User: The target is ESAT-6-like protein, with this sequence: MANQFTVTTAELNQKAGELRANNRNLTTQIENLKNQHSALHGMWEGEAKNAFDKAFNQDIQQMHDFYTEINKYVDKLAEIAKTYEQAEARNVETAHIRTYK

The starting minibinder is: DEEDEEIEELEKEAEALAEELSKGDSEGAKILLALLSKPISQMKKLKKAASSSSSSSSSEIVKAIKKLLRAALKVFSTIAINIAIIFDLQ

This is the structural model for those sequences.
Amino acid sequence: MANQFTVTTAELNQKAGELRANNRNLTTQIENLKNQHSALHGMWEGEAKNAFDKAFNQDIQQMHDFYTEINKYVDKLAEIAKTYEQAEARNVETAHIRTYK
Amino acid sequence: DEEDEEIEELEKEAEALAEELSKGDSEGAKILLALLSKPISQMKKLKKAASSSSSSSSSEIVKAIKKLLRAALKVFSTIAINIAIIFDLQ
Repeated sequence: MANQFTVTTAELNQKAGELRANNRNLTTQIENLKNQHSALHGMWEGEAKNAFDKAFNQDIQQMHDFYTEINKYVDKLAEIAKTYEQAEARNVETAHIRTYK
Repeated sequence: DEEDEEIEELEKEAEALAEELSKGDSEGAKILLALLSKPISQMKKLKKAASSSSSSSSSEIVKAIKKLLRAALKVFSTIAINIAIIFDLQ
């Protein structure tokens, strides 16, 4: 007995909000990561530092790419939620009348 | 050493997150797994280099590496949570 929930408009909006909030947190966390790297930067010199800086910059770029892709996905969710709101309002109206009987 | 114990704890957290992500077969999970492996590898290299110097400044370098790794793990955890939310929607 499994009544699987389909994704409702409310669930889409809630998850889109969570993604958006987490992505704002991600921006702050990336900035803090950069700050910790900068603080470490003055503590030693040499080839190991240069290799680490190169790898770190590549990782930062990948983190920004994730941030960008999550924002694109959130925008898609907002569009889908708008479409569902129109169809869901019609379906909820029908179910709402039956429930109150 | 207290600092070494914290680094080991962070490694375990990163490995646990990587294990959860490997249950998914998406392109996002593959990218995140690659991202998680880099901070761990870089931290081990820097910890080895700091141990070789055997000066009081190497303790300060290890503290800075720990802060950097903790900041990196926060980033990866947030990305992983977002990927998990996306998979729950699909």

Advisor: Every structure and binding effect here is computed, not measured.

User: Binder Glu60 grazes target Met43, while binder Ile85 rests on target Lys15 and Leu19, and binder Leu89 on target Val7, Lys15 and Leu77. Rate E60M/I85D/L89M as a modification to binding.

Advisor: Very harmful, most likely. No reliable bound arrangement emerges. A charge replacing hydrophobic Ile85 is a plausible cause, though the substitutions are not separated.

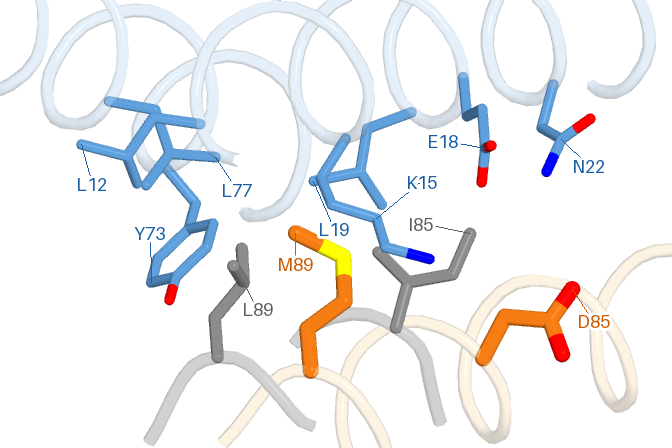
L89M and I85D are overlaid on the earlier pose near target Lys15, Leu19 and Leu77, with old side chains gray, new ones orange and target residues blue. Only one of the repeated predictions is pictured each time, with dashes for its possible hydrogen bonds; the text counts only contacts that most of the models share.

User: Binder Ile65 leans on target Leu40. Where does I65A land relative to the working design?

Advisor: About on par in the predictions, so it is not adopted. Alanine only brushes Leu40, suggesting that bulk here matters little.

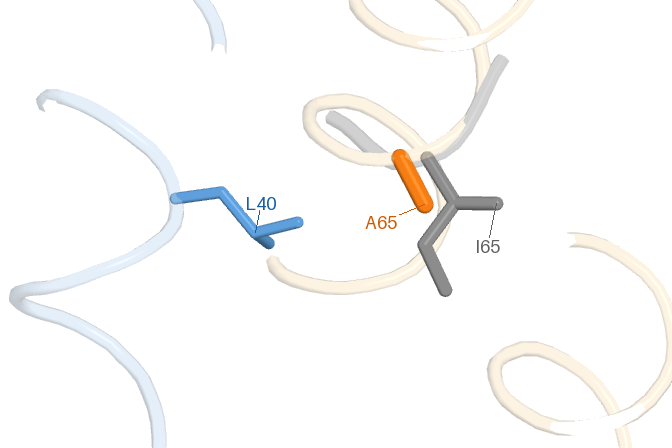
I65A is shown beside target Leu40.

User: Binder Ile31 and Ala49 have no stable target contact, and Ile65 meets target Leu40. Tell me what I31Q/A49Y/I65V does to affinity.

Advisor: It raises predicted affinity, and this candidate becomes the working design. Val65 keeps target Leu40, Tyr49 grazes target Trp44, and Gln31 finds no steady partner. These small contact changes do not explain the gain.

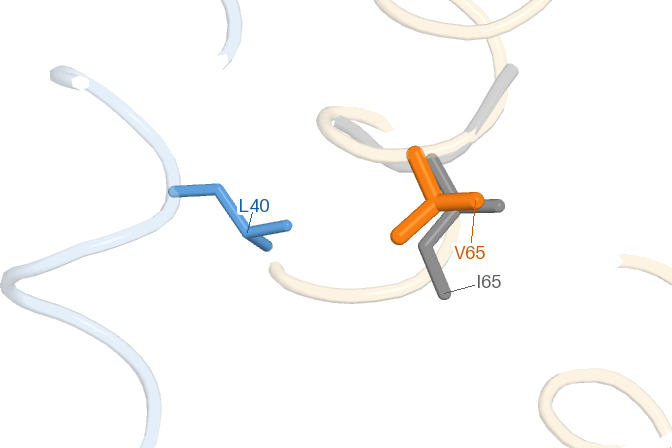
I65V is shown beside target Leu40.

User: Binder Glu60 lightly touches target Met43. Should I expect E60V to leave binding intact, or change it?

Advisor: Expect a change for the worse. Val60 settles against target Met43, but binder Ile61 loses its hold on that residue, so the new contact may merely displace a useful one.

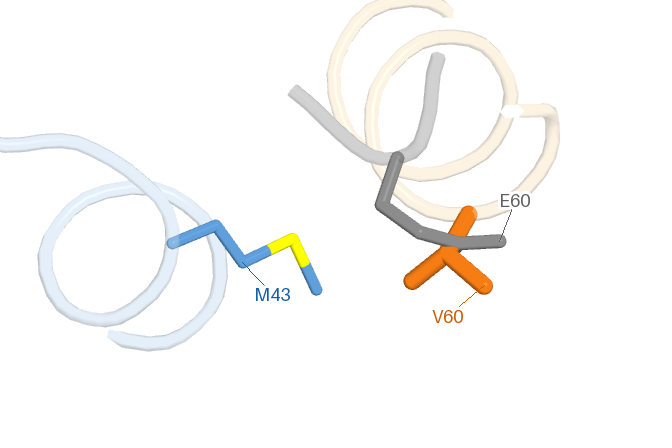
E60V is shown beside target Met43.

User: Binder Leu68 nestles among target Leu33, Gln36, His37, Phe52 and Phe56. Binder Ala71 meets target Leu33, and binder Gln90 brushes target Thr6 and Tyr73. Does L68A/A71L/Q90F strengthen or weaken the complex?

Advisor: It greatly weakens the modelled complex. Leu71 reaches target Asn32, Leu33 and Gln36, but Ala68 makes only glancing contacts and Phe90 no steady ones. Binder Val65 also loses target Leu40, and binder Leu89 loses target Lys15. Emptying the pocket around position 68 probably outweighs the added packing.

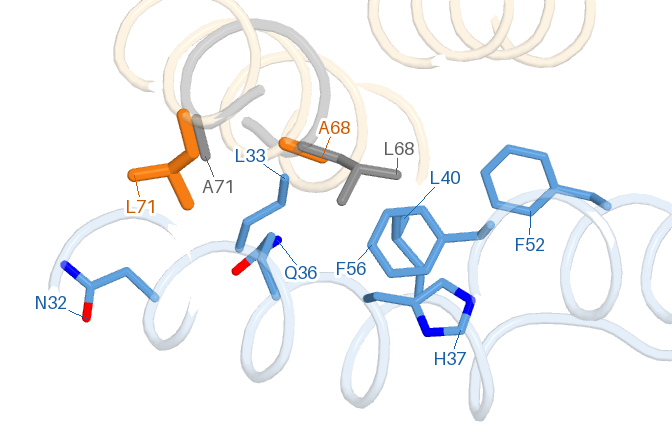
L68A and A71L are shown with target Leu33, Gln36, His37 and Phe52.

User: Rate L68Q alone, replacing that same pocket-filling leucine.

Advisor: Very harmful, by prediction, with no dependable placement on the target. Glutamine is similar in size, so its polar amide probably suits the largely hydrophobic pocket poorly.

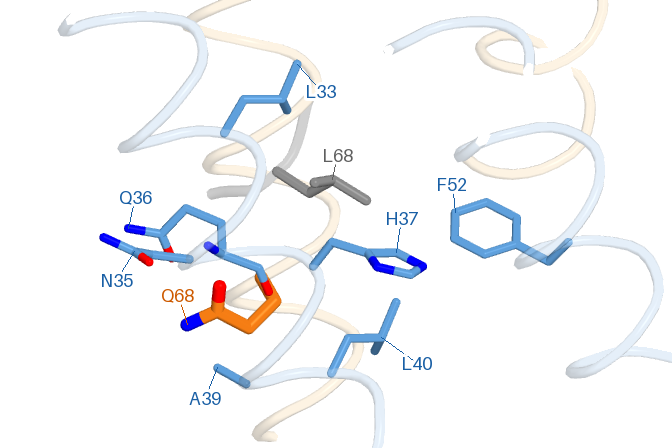
L68Q is overlaid on the earlier pose near target Leu33, His37 and Phe52.

User: Binder Leu68 fills that pocket, Lys74 grazes target Gln29, and binder Ile85 covers target Lys15 and Leu19. Where does L68I/K74S/I85G land relative to the working design?

Advisor: Below it, as computed. Ile68 trades target Leu33 for Leu40, Ser74 hydrogen-bonds to target Gln29, and packing grows elsewhere, but Gly85 has no stable contact. Glycine removes a hydrophobic side chain and tends to loosen helices, which may contribute.

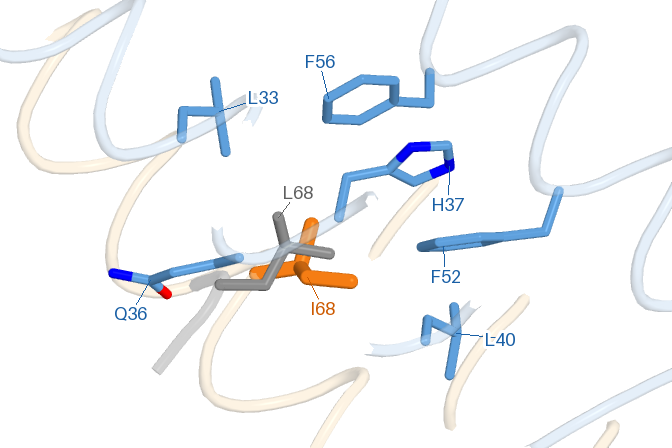
L68I is shown among target Leu33, Leu40, Phe52 and Phe56.

User: Binder Lys38 forms a salt bridge with target Asp59. Tell me what K38A does to affinity.

Advisor: It lowers predicted affinity. Alanine only skims target Asp59 and Gln62. A long, positive side chain probably helps near that acidic residue.

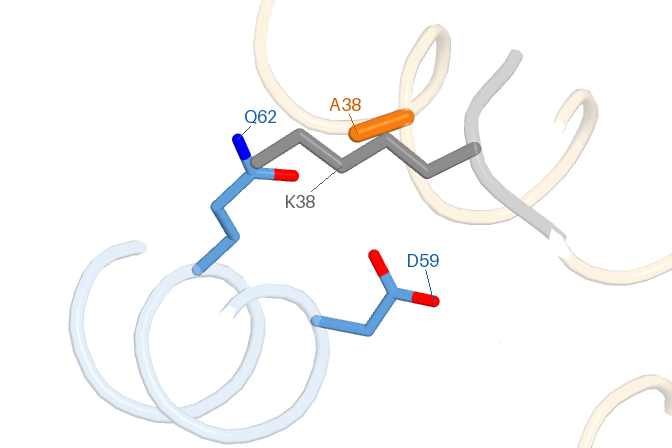
K38A is shown near target Asp59 and Gln62, with the old binder overlaid on the new pose.

User: Binder Ala72 touches target Leu33. Binder Val75 sits among target Leu26, Gln29, Ile30, Leu33 and Met63, and binder Ile79 against target Leu26 and Phe66. Should I expect A72K/V75S/I79P to leave binding intact?

Advisor: Expect it to become much worse, with no credible complex modelled. Any of the three could be responsible: lysine and serine bring charge and polarity to a hydrophobic surface, and proline disrupts helices.

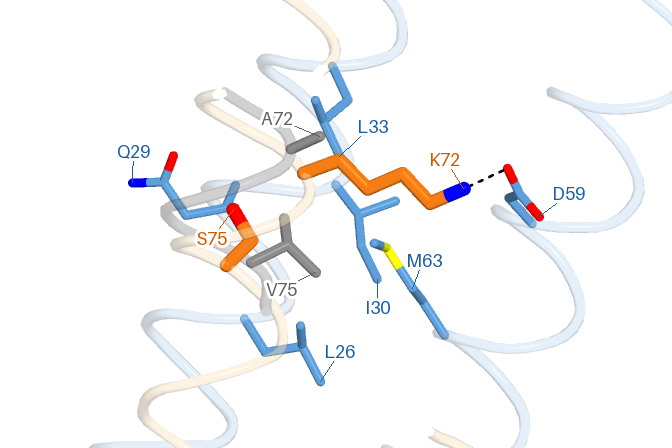
V75S and A72K are shown with target Leu26, Ile30, Leu33 and Met63.

User: Binder Lys74 only just reaches target Gln29. Does K74P strengthen or weaken the complex?

Advisor: It weakens the predicted complex sharply. Pro74 holds no steady contact, and binder Val65 loses target Leu40. Since the lysine touches so little, the likely cause is proline breaking the helix's backbone hydrogen bonding.

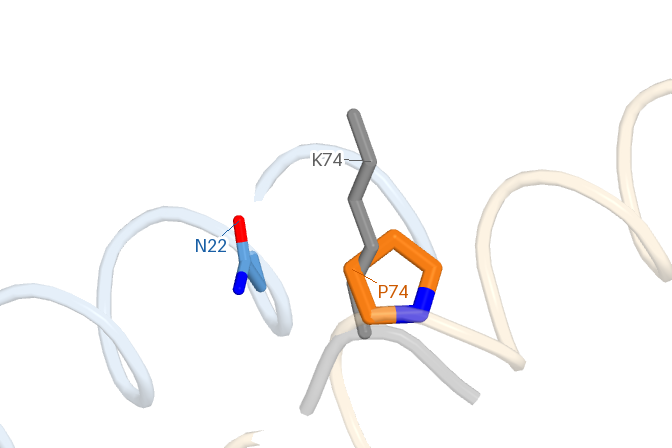
K74P is shown with target Asn22, with the old binder overlaid on the new pose.

User: Binder Leu32 contacts target Phe66, binder Ile86 lies against target Leu19, Ile70 and Tyr73, and binder Gln90 brushes target Thr6 and Tyr73. Rate L32V/I86R/Q90D.

Advisor: Very harmful, most likely, as the prediction finds no convincing bound position. Bulky, charged arginine in the hydrophobic site of Ile86 is a suspect, though its effect is not isolated.

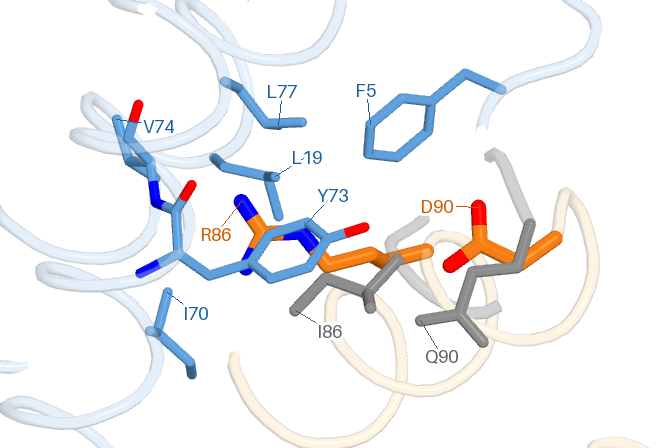
I86R and Q90D are overlaid on the earlier pose near target Leu19, Ile70 and Tyr73.

User: Binder Lys67 grazes target Gln36, binder Leu68 occupies its pocket, and binder Asn82 touches target Leu19 and hydrogen-bonds to target Asn22. Where does K67D/L68I/N82D land?

Advisor: Far below the working design in predicted binding. The binder shifts, all three positions lose steady contact, and binder Leu32, Leu35 and Ala64 lose packing. Ile68 stays seated in an earlier candidate, so the new negative charges seem likelier causes.

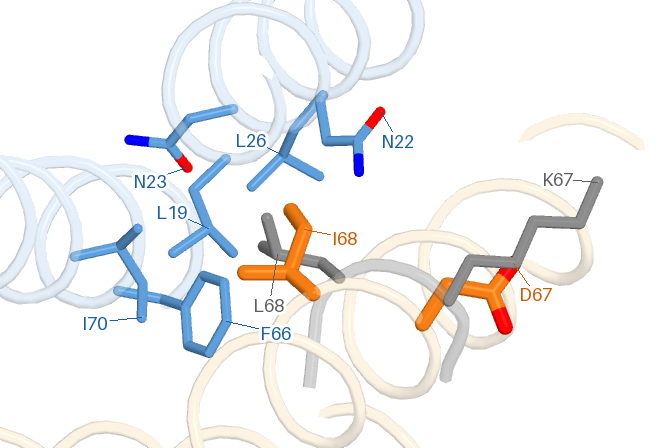
L68I and K67D are shown with target Leu19, Leu26 and Phe66, with the old binder overlaid on the new pose.

User: Binder Lys38 pairs with target Asp59, binder Ile61 rests on target Met43, and binder Ile79 on target Leu26 and Phe66. Tell me what K38R/I61T/I79L does to affinity.

Advisor: It raises computed affinity, making this the working design. Leu79 keeps the same partners, Arg38 has no steady contact, Thr61 only skims target Met43, and binder Val65 loses target Leu40. Leucine may suit the helix better than isoleucine, but the contacts leave the gain unexplained.

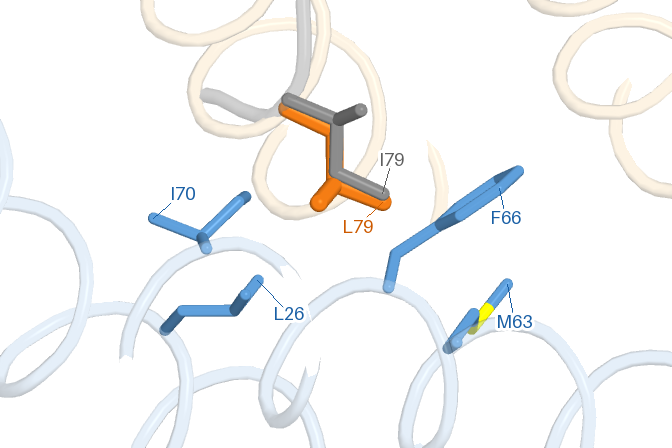
I79L is shown with target Leu26, Met63, Phe66 and Ile70.

User: The binder's own Met43 lies against target Phe52 and Phe56, and its Lys67 grazes target Gln36. Its Thr78 meets target Asn22 and Leu26 and hydrogen-bonds to target Gln29. Should I expect M43V/K67N/T78H to change binding?

Advisor: Yes, expect a large change for the worse. Asn67 still grazes Gln36, and binder His78 and Tyr49 hydrogen-bond to target Asn22 and Trp44, respectively. However, Val43 loses both phenylalanines, and binder Ala64 and Ile86 lose some packing. The new hydrogen bonds apparently cannot repay the hydrophobic losses.

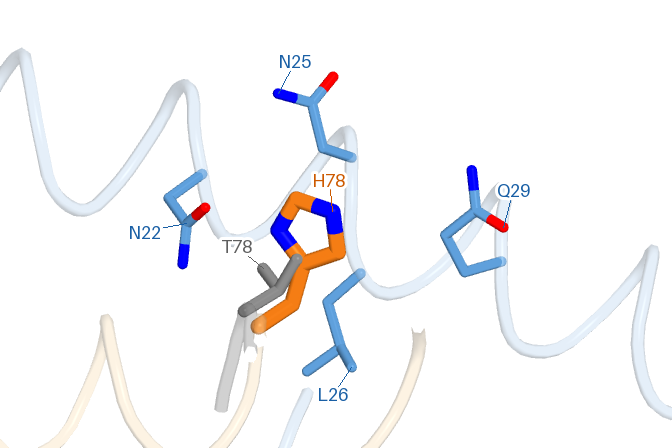
T78H is shown with target Asn22, Asn25, Leu26 and Gln29.

User: Binder Leu68 now touches target Leu33, Gln36, His37 and Phe52. Binder Leu79 meets target Leu26 and Phe66, and binder Ile86 meets target Leu19 and Tyr73. Does L68Q/L79M/I86T strengthen or weaken the complex?

Advisor: It greatly weakens the modelled complex. Gln68 stays in the pocket and hydrogen-bonds to the backbone of target His37, while binder Met79 adds target Met63 and binder Thr86 keeps its partners. Burying polar groups probably costs more than these contacts return, consistent with L68Q alone.

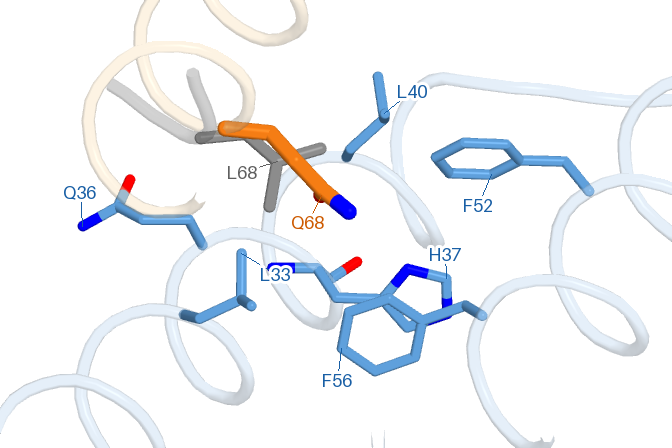
L68Q is shown among target Leu33, His37, Phe52 and Phe56.

User: Binder Gln42 rests against target Phe52. Rate Q42N as a modification to binding.

Advisor: Beneficial, by prediction, so it joins the working design. Asn42 still meets Phe52, binder Pro39 gains target Met63, and binder Leu35 loses target Gln62. The shorter side chain may let this helix settle more comfortably.

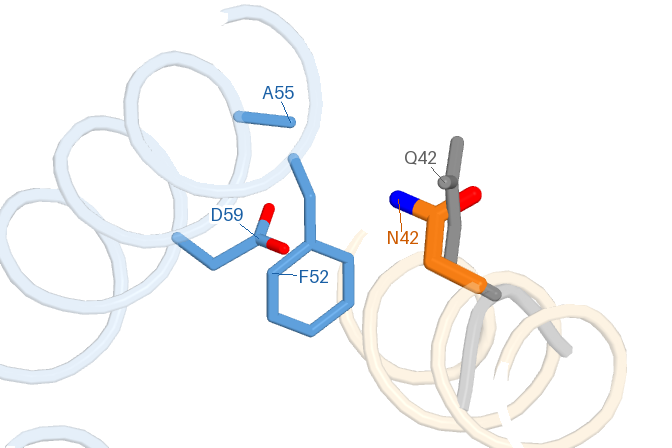
Q42N is shown with target Phe52, Ala55 and Asp59.

User: Which design is best overall?

Advisor: The one carrying I31Q/K38R/Q42N/A49Y/I61T/I65V/I79L. It is predicted to bind far better than the start, with a confidently modelled interface in which binder Arg38 forms a salt bridge with target Asp59.

Its sequence is: DEEDEEIEELEKEAEALAEELSKGDSEGAKQLLALLSRPISNMKKLKKYASSSSSSSSSETVKAVKKLLRAALKVFSTLAINIAIIFDLQ

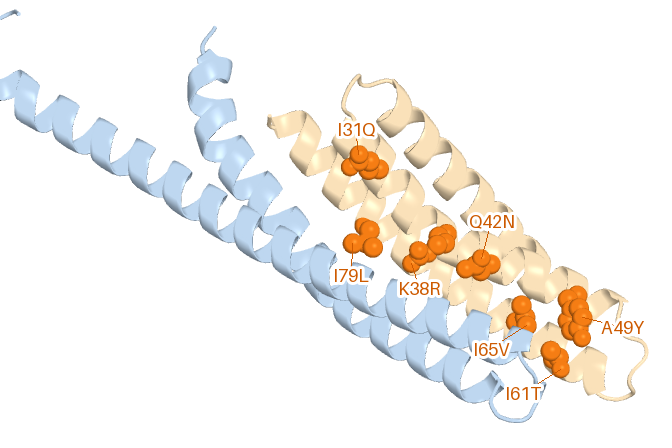
The final complex shows the target in pale blue and the binder in pale orange, with side chains that differ from the start as orange spheres.

User: What does this target want from a binder?

Advisor: The predictions favor a hydrophobic face spread over two binder helices. One carries Leu68, Val75, Leu79, Ile85, Ile86 and Leu89, with the clearest evidence for leucine at 68. The other lays Leu32, Leu36, Met43 and Leu46 against the target's aromatic residues.

They also favor a positive side chain at binder position 38 and asparagine over glutamine at 42. Binder Thr78 and Asn82 retain hydrogen bonds to target Gln29 and Asn22, while binder position 65 tolerates smaller side chains.

They disfavor proline within the helix bearing Leu68, valine at 60, and candidates that put charged, polar or tiny residues at the main hydrophobic positions, even when new contacts appear.